# Tuning a minibinder against an SRPBCC family protein

The target is an SRPBCC family protein from Alphaproteobacteria.

Target sequence: MIYHEHTRSIDATPEEVWSVLGRFMHIDEFAPEVKSVDALTDGADGRGSKRRCHFENGTSLVEEVIDWQANRGYTVRLSEMAAMPLREANAGIAIEPLARGRSKVRRGMQYRVKYGPLG

Starting minibinder: FRFDNDNGDNEEAEEEARRVFERMREQVREKEREYAAIVAAAGGEGSERVELAVFVFLMAFYSPLLFRFVDFVLRNR

The predicted pose of the binder on its target:
């Protein structure tokens, strides 16, 4: 398993950060690499919500929420990644409260790579 | 990009956010074109290693942009 992450402090509360990051079906509005999103499930976002993300380079994948903590983050399982060198991939974001109404945000991904006879 | 706005004209802030986001998208497209050329130049033998390396670098390139945009939007709300 390969894991990498990026973190940043933001001068806003977890609730304020979540008002952007928690818009699960609208990630194309704040993630520049995502060109568009197809919502694959209806209703309130949470465990089991699914989206198809179409990236600027023409590839796509499906993300299904496997853990959802309002104002704190979520984890997705990735699938339908045929155009990517991945198998068994999860990604997520996390929001940790800091003092004085600030937040530490984290975006992480973990995966196995696709090395096979077709590679 | 758009927040709910019921207190008058936030048009200037929304337009600035739109320009910042589009600039970030252009940075993404340029990087992706650069890396696509690298993968194409590698050709068949060894191309899967190059594809993996490019994927890792792209993921590292994307993540700061997301949080920088969120930070920008929240500072200018």
């Amino acid at each position: 398993m390969i894991y990498h992450e990026h973190t940043r402090s933001i001068d806003a509360t977890p609730e304020e950060v979540w008002s952007v990051l928690g818009r699960f079906m609208h990630i194309d509005e704040f993630a520049p690499e995502v060109k568009s999103v197809d919502a694959l499930t209806d209703g309130a976002d949470g465990r089991g919500s699914k989206r198809r993300c179409h990236f600027e380079n023409g590839t796509s994948l499906v993300e299904e929420v496997i853990d959802w903590q309002a104002n704190r983050g979520y984890t997705v399982r990735l699938s339908e990644m045929a155009a990517m060198p991945l198998r068994e991939a999860n990604a997520g974001i996390a929001i940790e409260p800091l003092a004085r109404g600030r937040s530490k945000v984290r975006r992480g991904m973990q995966y196995r790579v696709k090395y096979g006879p077709l590679g | 990009f758009r927040f709910d706005n019921d207190n008058g004209d936030n048009e200037e802030a929304e337009e600035e956010a739109r320009r910042v986001f589009e600039r970030m998208r252009e940075q993404v497209r340029e990087k992706e074109r650069e890396y696509a050329a690298i993968v194409a130049a590698a050709g068949g033998e060894g191309s899967e290693r190059v594809e993996l390396a490019v994927f890792v670098f792209l993921m590292a390139f994307y993540s700061p942009l997301l949080f920088r945009f969120v930070d920008f939007v929240l500072r200018n709300r």

Every structure and outcome here is computed by a prediction model rather than measured, and real binding may differ.

## Around the target's P32 loop and H6

Round one changes R to E at position 25, and the predicted effect on binding is strongly unfavorable. In the parent sequence, here the starting design, this first-helix arginine hydrogen bonds to the backbone of target D28 and V34, rests against P32 and forms a salt bridge with E56. The variant has no reliable docked structure. Glutamate probably cannot replace those bonds, and it brings a negative charge to an already acidic patch.

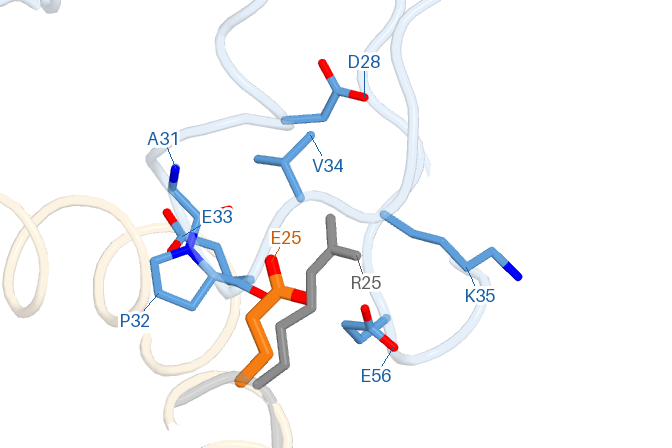
R to E at position 25, overlaid on the parent pose near target D28, P32, V34 and E56, with the old side chain gray, the new one orange and target residues blue. In every panel, a dashed line is a polar contact in that particular model; a bond that most other predictions lack is treated as absent in the text.

Round two tests S to Y at position 63, which hurts predicted binding badly. The small serine, on the binder's second helix, sits against target H6. With tyrosine, the model cannot place the binder confidently, so the ring may simply need more room than this spot offers.

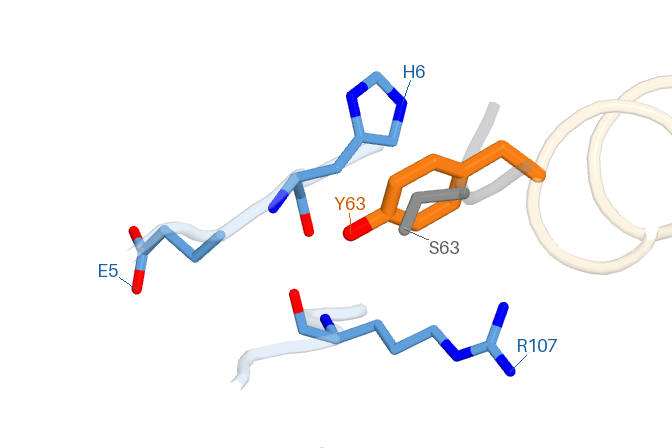
S to Y at position 63, overlaid on the parent pose beside target E5, H6 and R107.

In round three, the variant with F to L at position 21 is predicted to bind more strongly than the parent sequence. The first-helix phenylalanine lies against target E29, F30, A31 and P32, and leucine keeps all but A31. Elsewhere, binder R25 gains packing with target E56 and binder F67 with T7, while a few second-helix contacts drop away. A smaller, still hydrophobic side chain may let the helix settle more comfortably. The substitution joins the parent sequence.

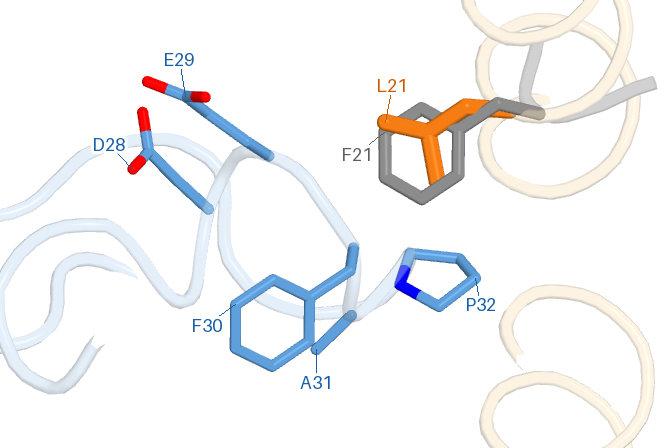
F to L at position 21, with target residues D28 through P32.

Round four tries Y to F at position 62, which on this prediction would make binding much weaker. Both rings lie against target E33, so the local contacts do not explain the drop. Farther along the second helix, binder E48 and E51 lose touch with target Y115, and the packing around P85 rearranges. The tyrosine hydroxyl seems to matter, perhaps because it suits the polar surroundings of E33.

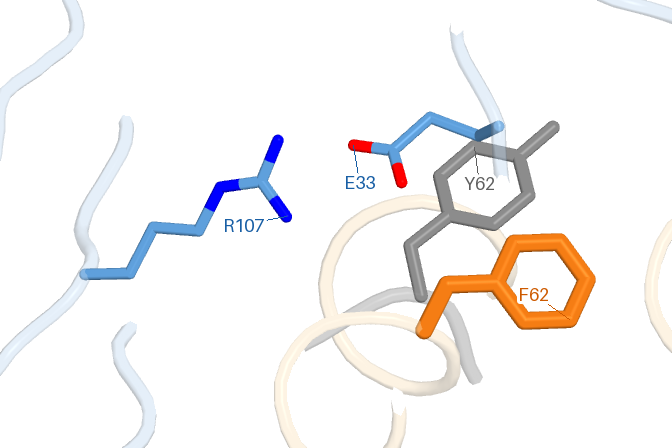
Y to F at position 62, with target E33 and R107.

For L to Q at position 21, in round five, the forecast is very unfavorable. The binder's leucine covers target E29, F30 and P32, whereas the glutamine variant finds no convincing pose. Phenylalanine and leucine both dock here, which suggests that the ring surfaces of F30 and P32 need a nonpolar partner.

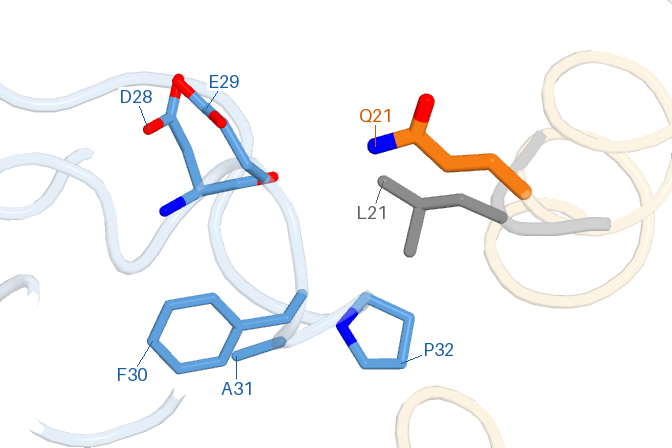
L to Q at position 21, with target residues D28 through P32.

## The target's helix, E56 and the patch near Y111

Round six evaluates L to N at position 74, which sharply reduces predicted binding. Near the end of the second helix, the leucine nestles among target A12, E16, V17 and V20. Asparagine leaves the model unsure where the binder belongs. This patch is mostly hydrophobic, and a polar amide would probably pay a price for giving up water to sit there.

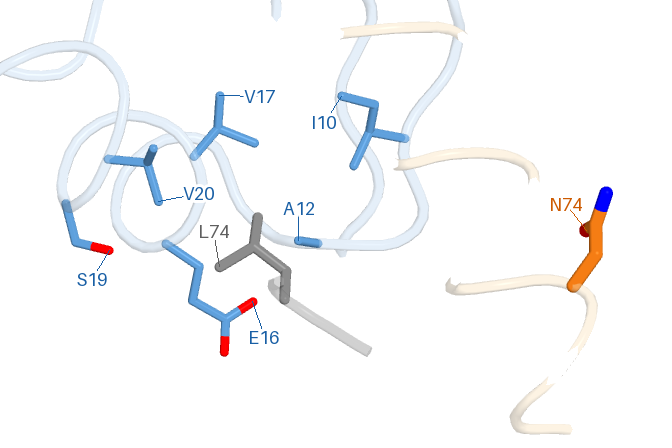
L to N at position 74, overlaid on the parent pose near target A12, E16, V17 and V20.

Round seven's variant, R to W at position 29, is expected to bind less strongly than the parent sequence. The first-helix arginine both packs against target E56 and forms a salt bridge with it, while tryptophan only grazes that residue. Binder R25 also loses its packing with E56, and binder L66 with target L21. The missing charge pair is the likely cost, and a large ring does not make up for it.

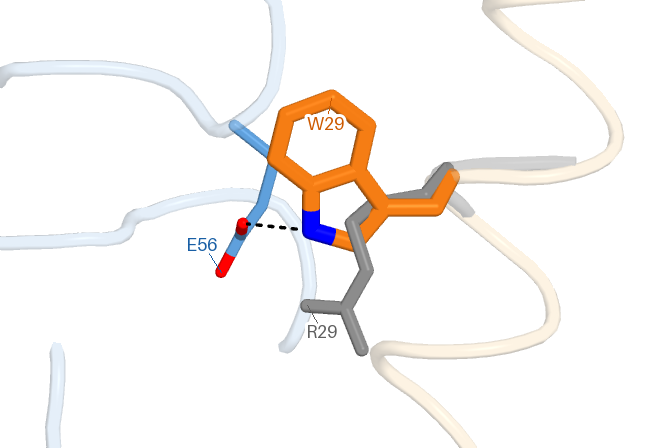
R to W at position 29, with target E56.

In round eight, F to K at position 55 would make binding far weaker, according to the model. From the second helix, the phenylalanine reaches into a cluster of target P85, L86, M109 and Y111. The lysine variant yields no trustworthy complex. It likely gives up broad hydrophobic packing while pushing a charge into a place with no acidic partner.

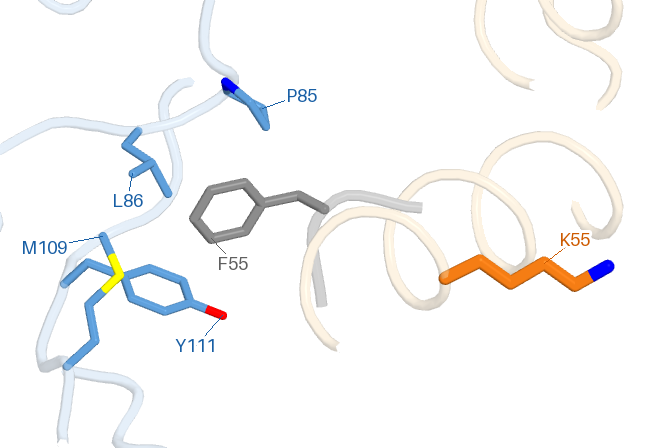
F to K at position 55, overlaid on the parent pose among target P85, L86, M109 and Y111.

## The target's first strand and its neighbors

Round nine changes V to R at position 56, and the predicted effect is favorable. The second-helix valine packs against target H4, while arginine only brushes I2, H4 and Y111. Elsewhere, binder R2 gains backbone hydrogen bonds with target R23 and E29, binder E51 meets P85, and binder F67 loses R106. The arginine's own light contacts do not account for the gain, though a long, charged side chain may suit this edge of the interface. The parent sequence now carries both L21 and R56.

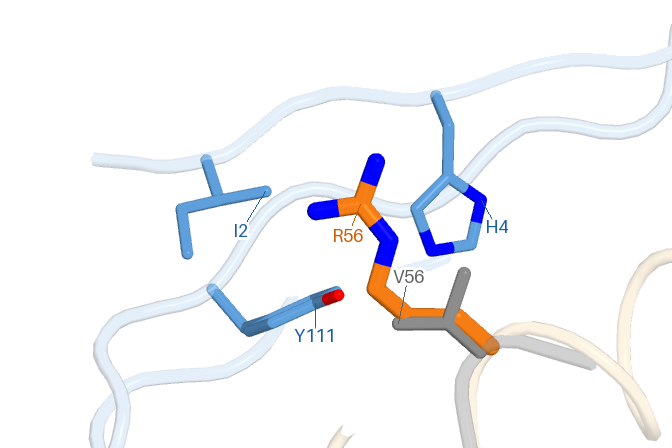
V to R at position 56, with target I2, H4 and Y111.

Round ten tests R to A at position 56, which hurts predicted binding. Of the target residues the arginine skims, alanine stays within reach of only Y111. Binder F1, E51 and L65 each lose a contact, while binder S63 and F67 each pick one up. With so little direct packing at stake, the loss may reflect the arginine's charge or reach.

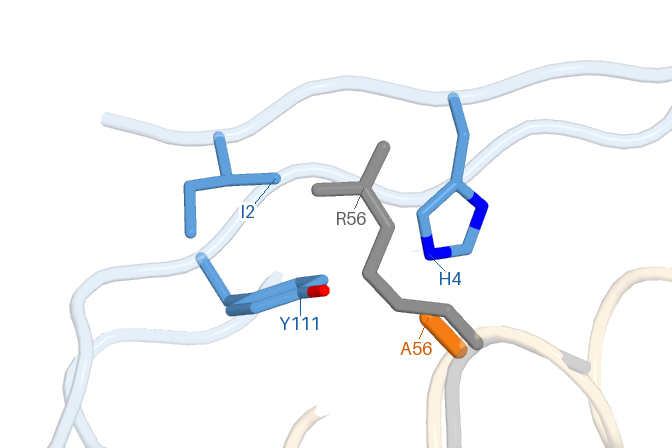
R to A at position 56, with target I2, H4 and Y111.

With V to Y at position 70, round eleven's variant is predicted to bind much less strongly than the parent sequence. The valine, late in the second helix, fits against target I10 and L21. No dependable pose emerges with tyrosine, which is probably too bulky, and perhaps too polar at its tip, for this hydrophobic niche.

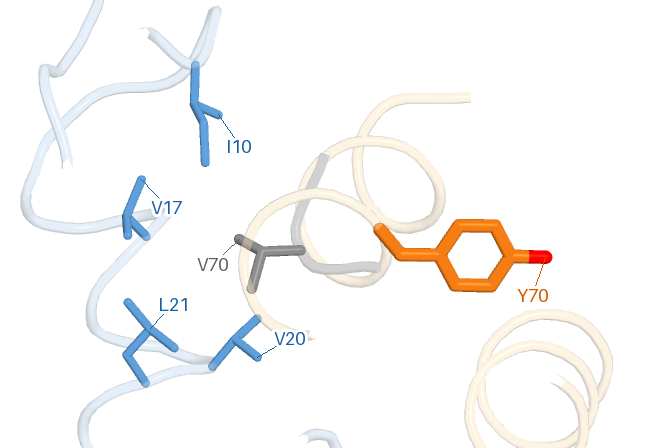
V to Y at position 70, overlaid on the parent pose among target I10, V17, V20 and L21.

Round twelve tries R to M at position 56, which on this prediction would weaken binding. Methionine gives up the arginine's faint contacts with target I2 and H4 and just grazes Y111. Binder E51 comes off target P85, and binder F67 regains R106. Methionine is long and flexible but neutral, so length alone appears insufficient.

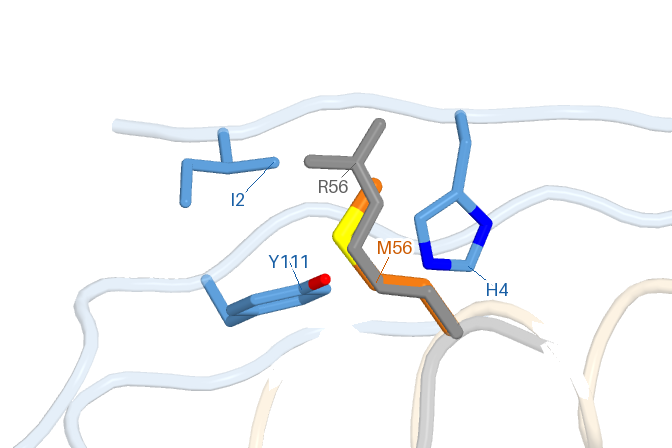
R to M at position 56, with target I2, H4 and Y111.

## Along the binder's two helices

In round thirteen, L to F at position 66 is predicted to be highly unfavorable. Phenylalanine touches the same target residues as the second-helix leucine: L21, F30, A31 and R107. However, the binder shifts on the target, and its N-terminus loses both F1's packing with V20 and R2's backbone hydrogen bonds. The larger ring seems to fit only by displacing the binder, so keeping the same neighbors does not guarantee the same fit.

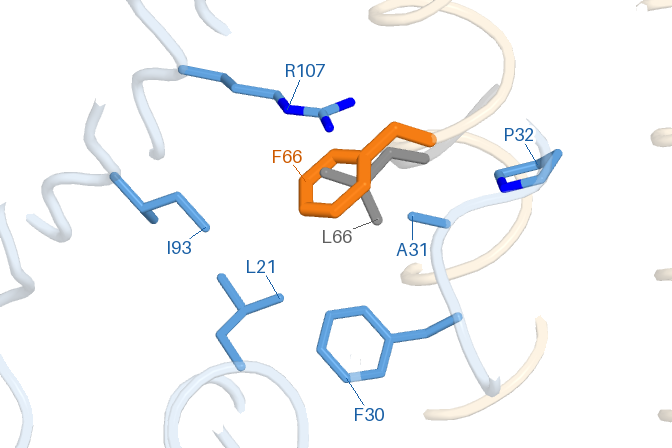
L to F at position 66, with target L21, F30, A31 and R107.

Round fourteen evaluates V to D at position 70, which severely hurts predicted binding. The valine's packing with target I10 and L21 gives way to an uncertain pose. Aspartate is close to valine in size, so the likely problem is a charge buried among hydrocarbon side chains. Taken with the tyrosine result, this points to a site that needs something both compact and nonpolar.

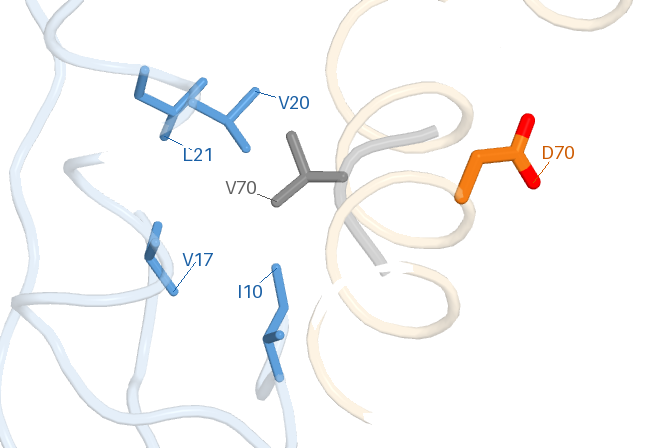
V to D at position 70, overlaid on the parent pose among target I10, V17, V20 and L21.

Round fifteen's variant, E to D at position 48, is expected to bind far less strongly than the parent sequence. The glutamate lies against target Y115 near the start of the second helix, and with aspartate the model settles on no clear complex. That contact alone hardly explains so large an effect. Since the charge is unchanged, shorter reach or aspartate's poorer fit to helices could be responsible.

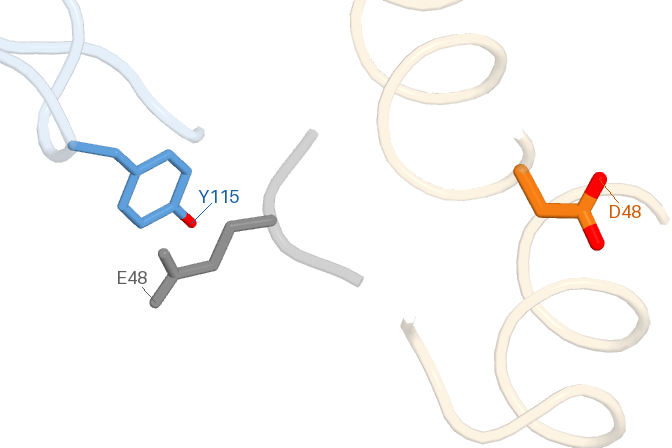
E to D at position 48, overlaid on the parent pose beside target Y115.

In round sixteen, R to K at position 56 would leave predicted binding about the same. Lysine lightly touches target I2 and Y111 but no longer H4. Binder E48 gains a backbone hydrogen bond with target Y115, while binder E51 loses P85. Arginine and lysine fare alike, and valine, alanine and methionine all trail arginine, so positive charge looks like the useful feature, although no salt bridge appears here. The parent sequence keeps R56.

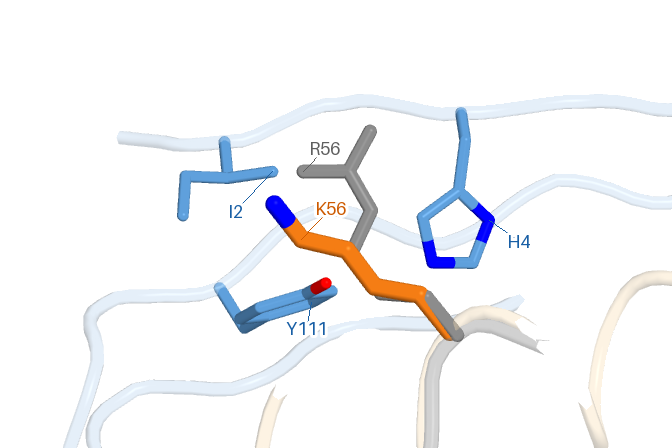
R to K at position 56, with target I2, H4 and Y111.

For L to H at position 74, in round seventeen, the prediction is strongly unfavorable. Leucine fills the patch formed by target A12, E16, V17 and V20, but the histidine variant cannot be docked with confidence. Like asparagine, histidine has a flat, polar group, which reinforces the idea that this site prefers an aliphatic side chain.

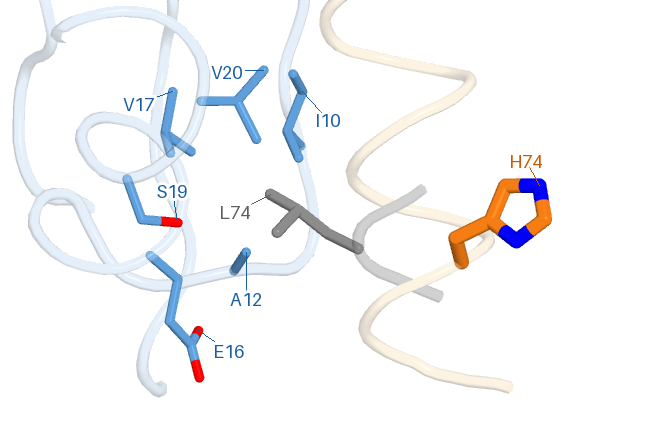
L to H at position 74, overlaid on the parent pose near target A12, E16, V17 and V20.

Round eighteen tests R to Q at position 25, which greatly reduces predicted binding. The arginine ties together target D28, P32, V34 and E56, and glutamine produces no credible pose. Because a neutral residue fares poorly too, repulsion is unlikely to be the whole story for glutamate. The site probably needs arginine's combination of reach, positive charge and hydrogen bond donors.

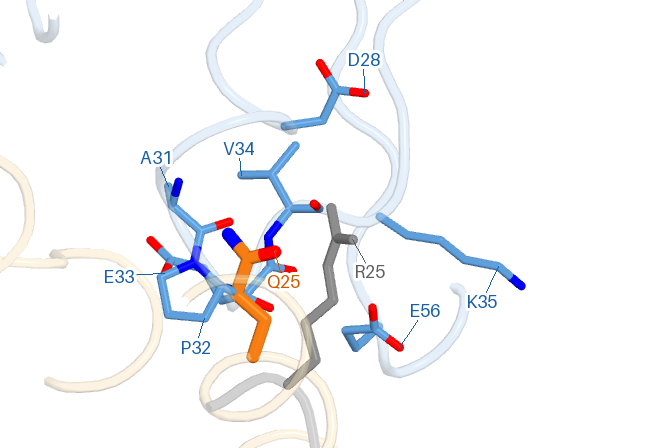
R to Q at position 25, overlaid on the parent pose near target D28, P32, V34 and E56.

## The whole interface

The best design carries two substitutions, F to L at position 21 and V to R at position 56. It is predicted to bind better than the starting design, with a confidently modelled interface.

Final minibinder: FRFDNDNGDNEEAEEEARRVLERMREQVREKEREYAAIVAAAGGEGSERVELAVFRFLMAFYSPLLFRFVDFVLRNR

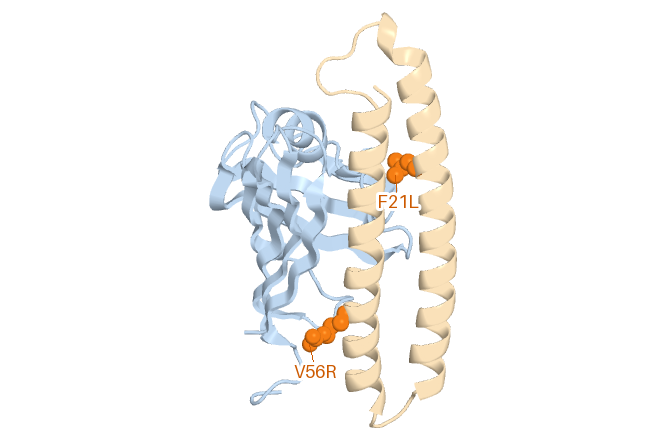
The final complex, with the target pale blue, the binder pale orange and the side chains that differ from the start as orange spheres.

The predictions favor closely fitted hydrophobic side chains across the interface. Binder L21 covers target F30 and P32, binder F55 fills the cluster around L86 and Y111, and binder L66, V70 and L74 line the surface running from target F30 to I10 and V17. Polar or charged replacements at positions 21, 55, 70 and 74 are heavily penalized, as are larger rings at 63, 66 and 70.

On the polar side, the predictions favor arginine at binder positions 25 and 29, facing target E56, with R25 also bonding to the target backbone. Position 56 does best with arginine or lysine. Even conservative substitutions call for caution: the model strongly prefers tyrosine to phenylalanine at binder position 62, and glutamate to aspartate at 48.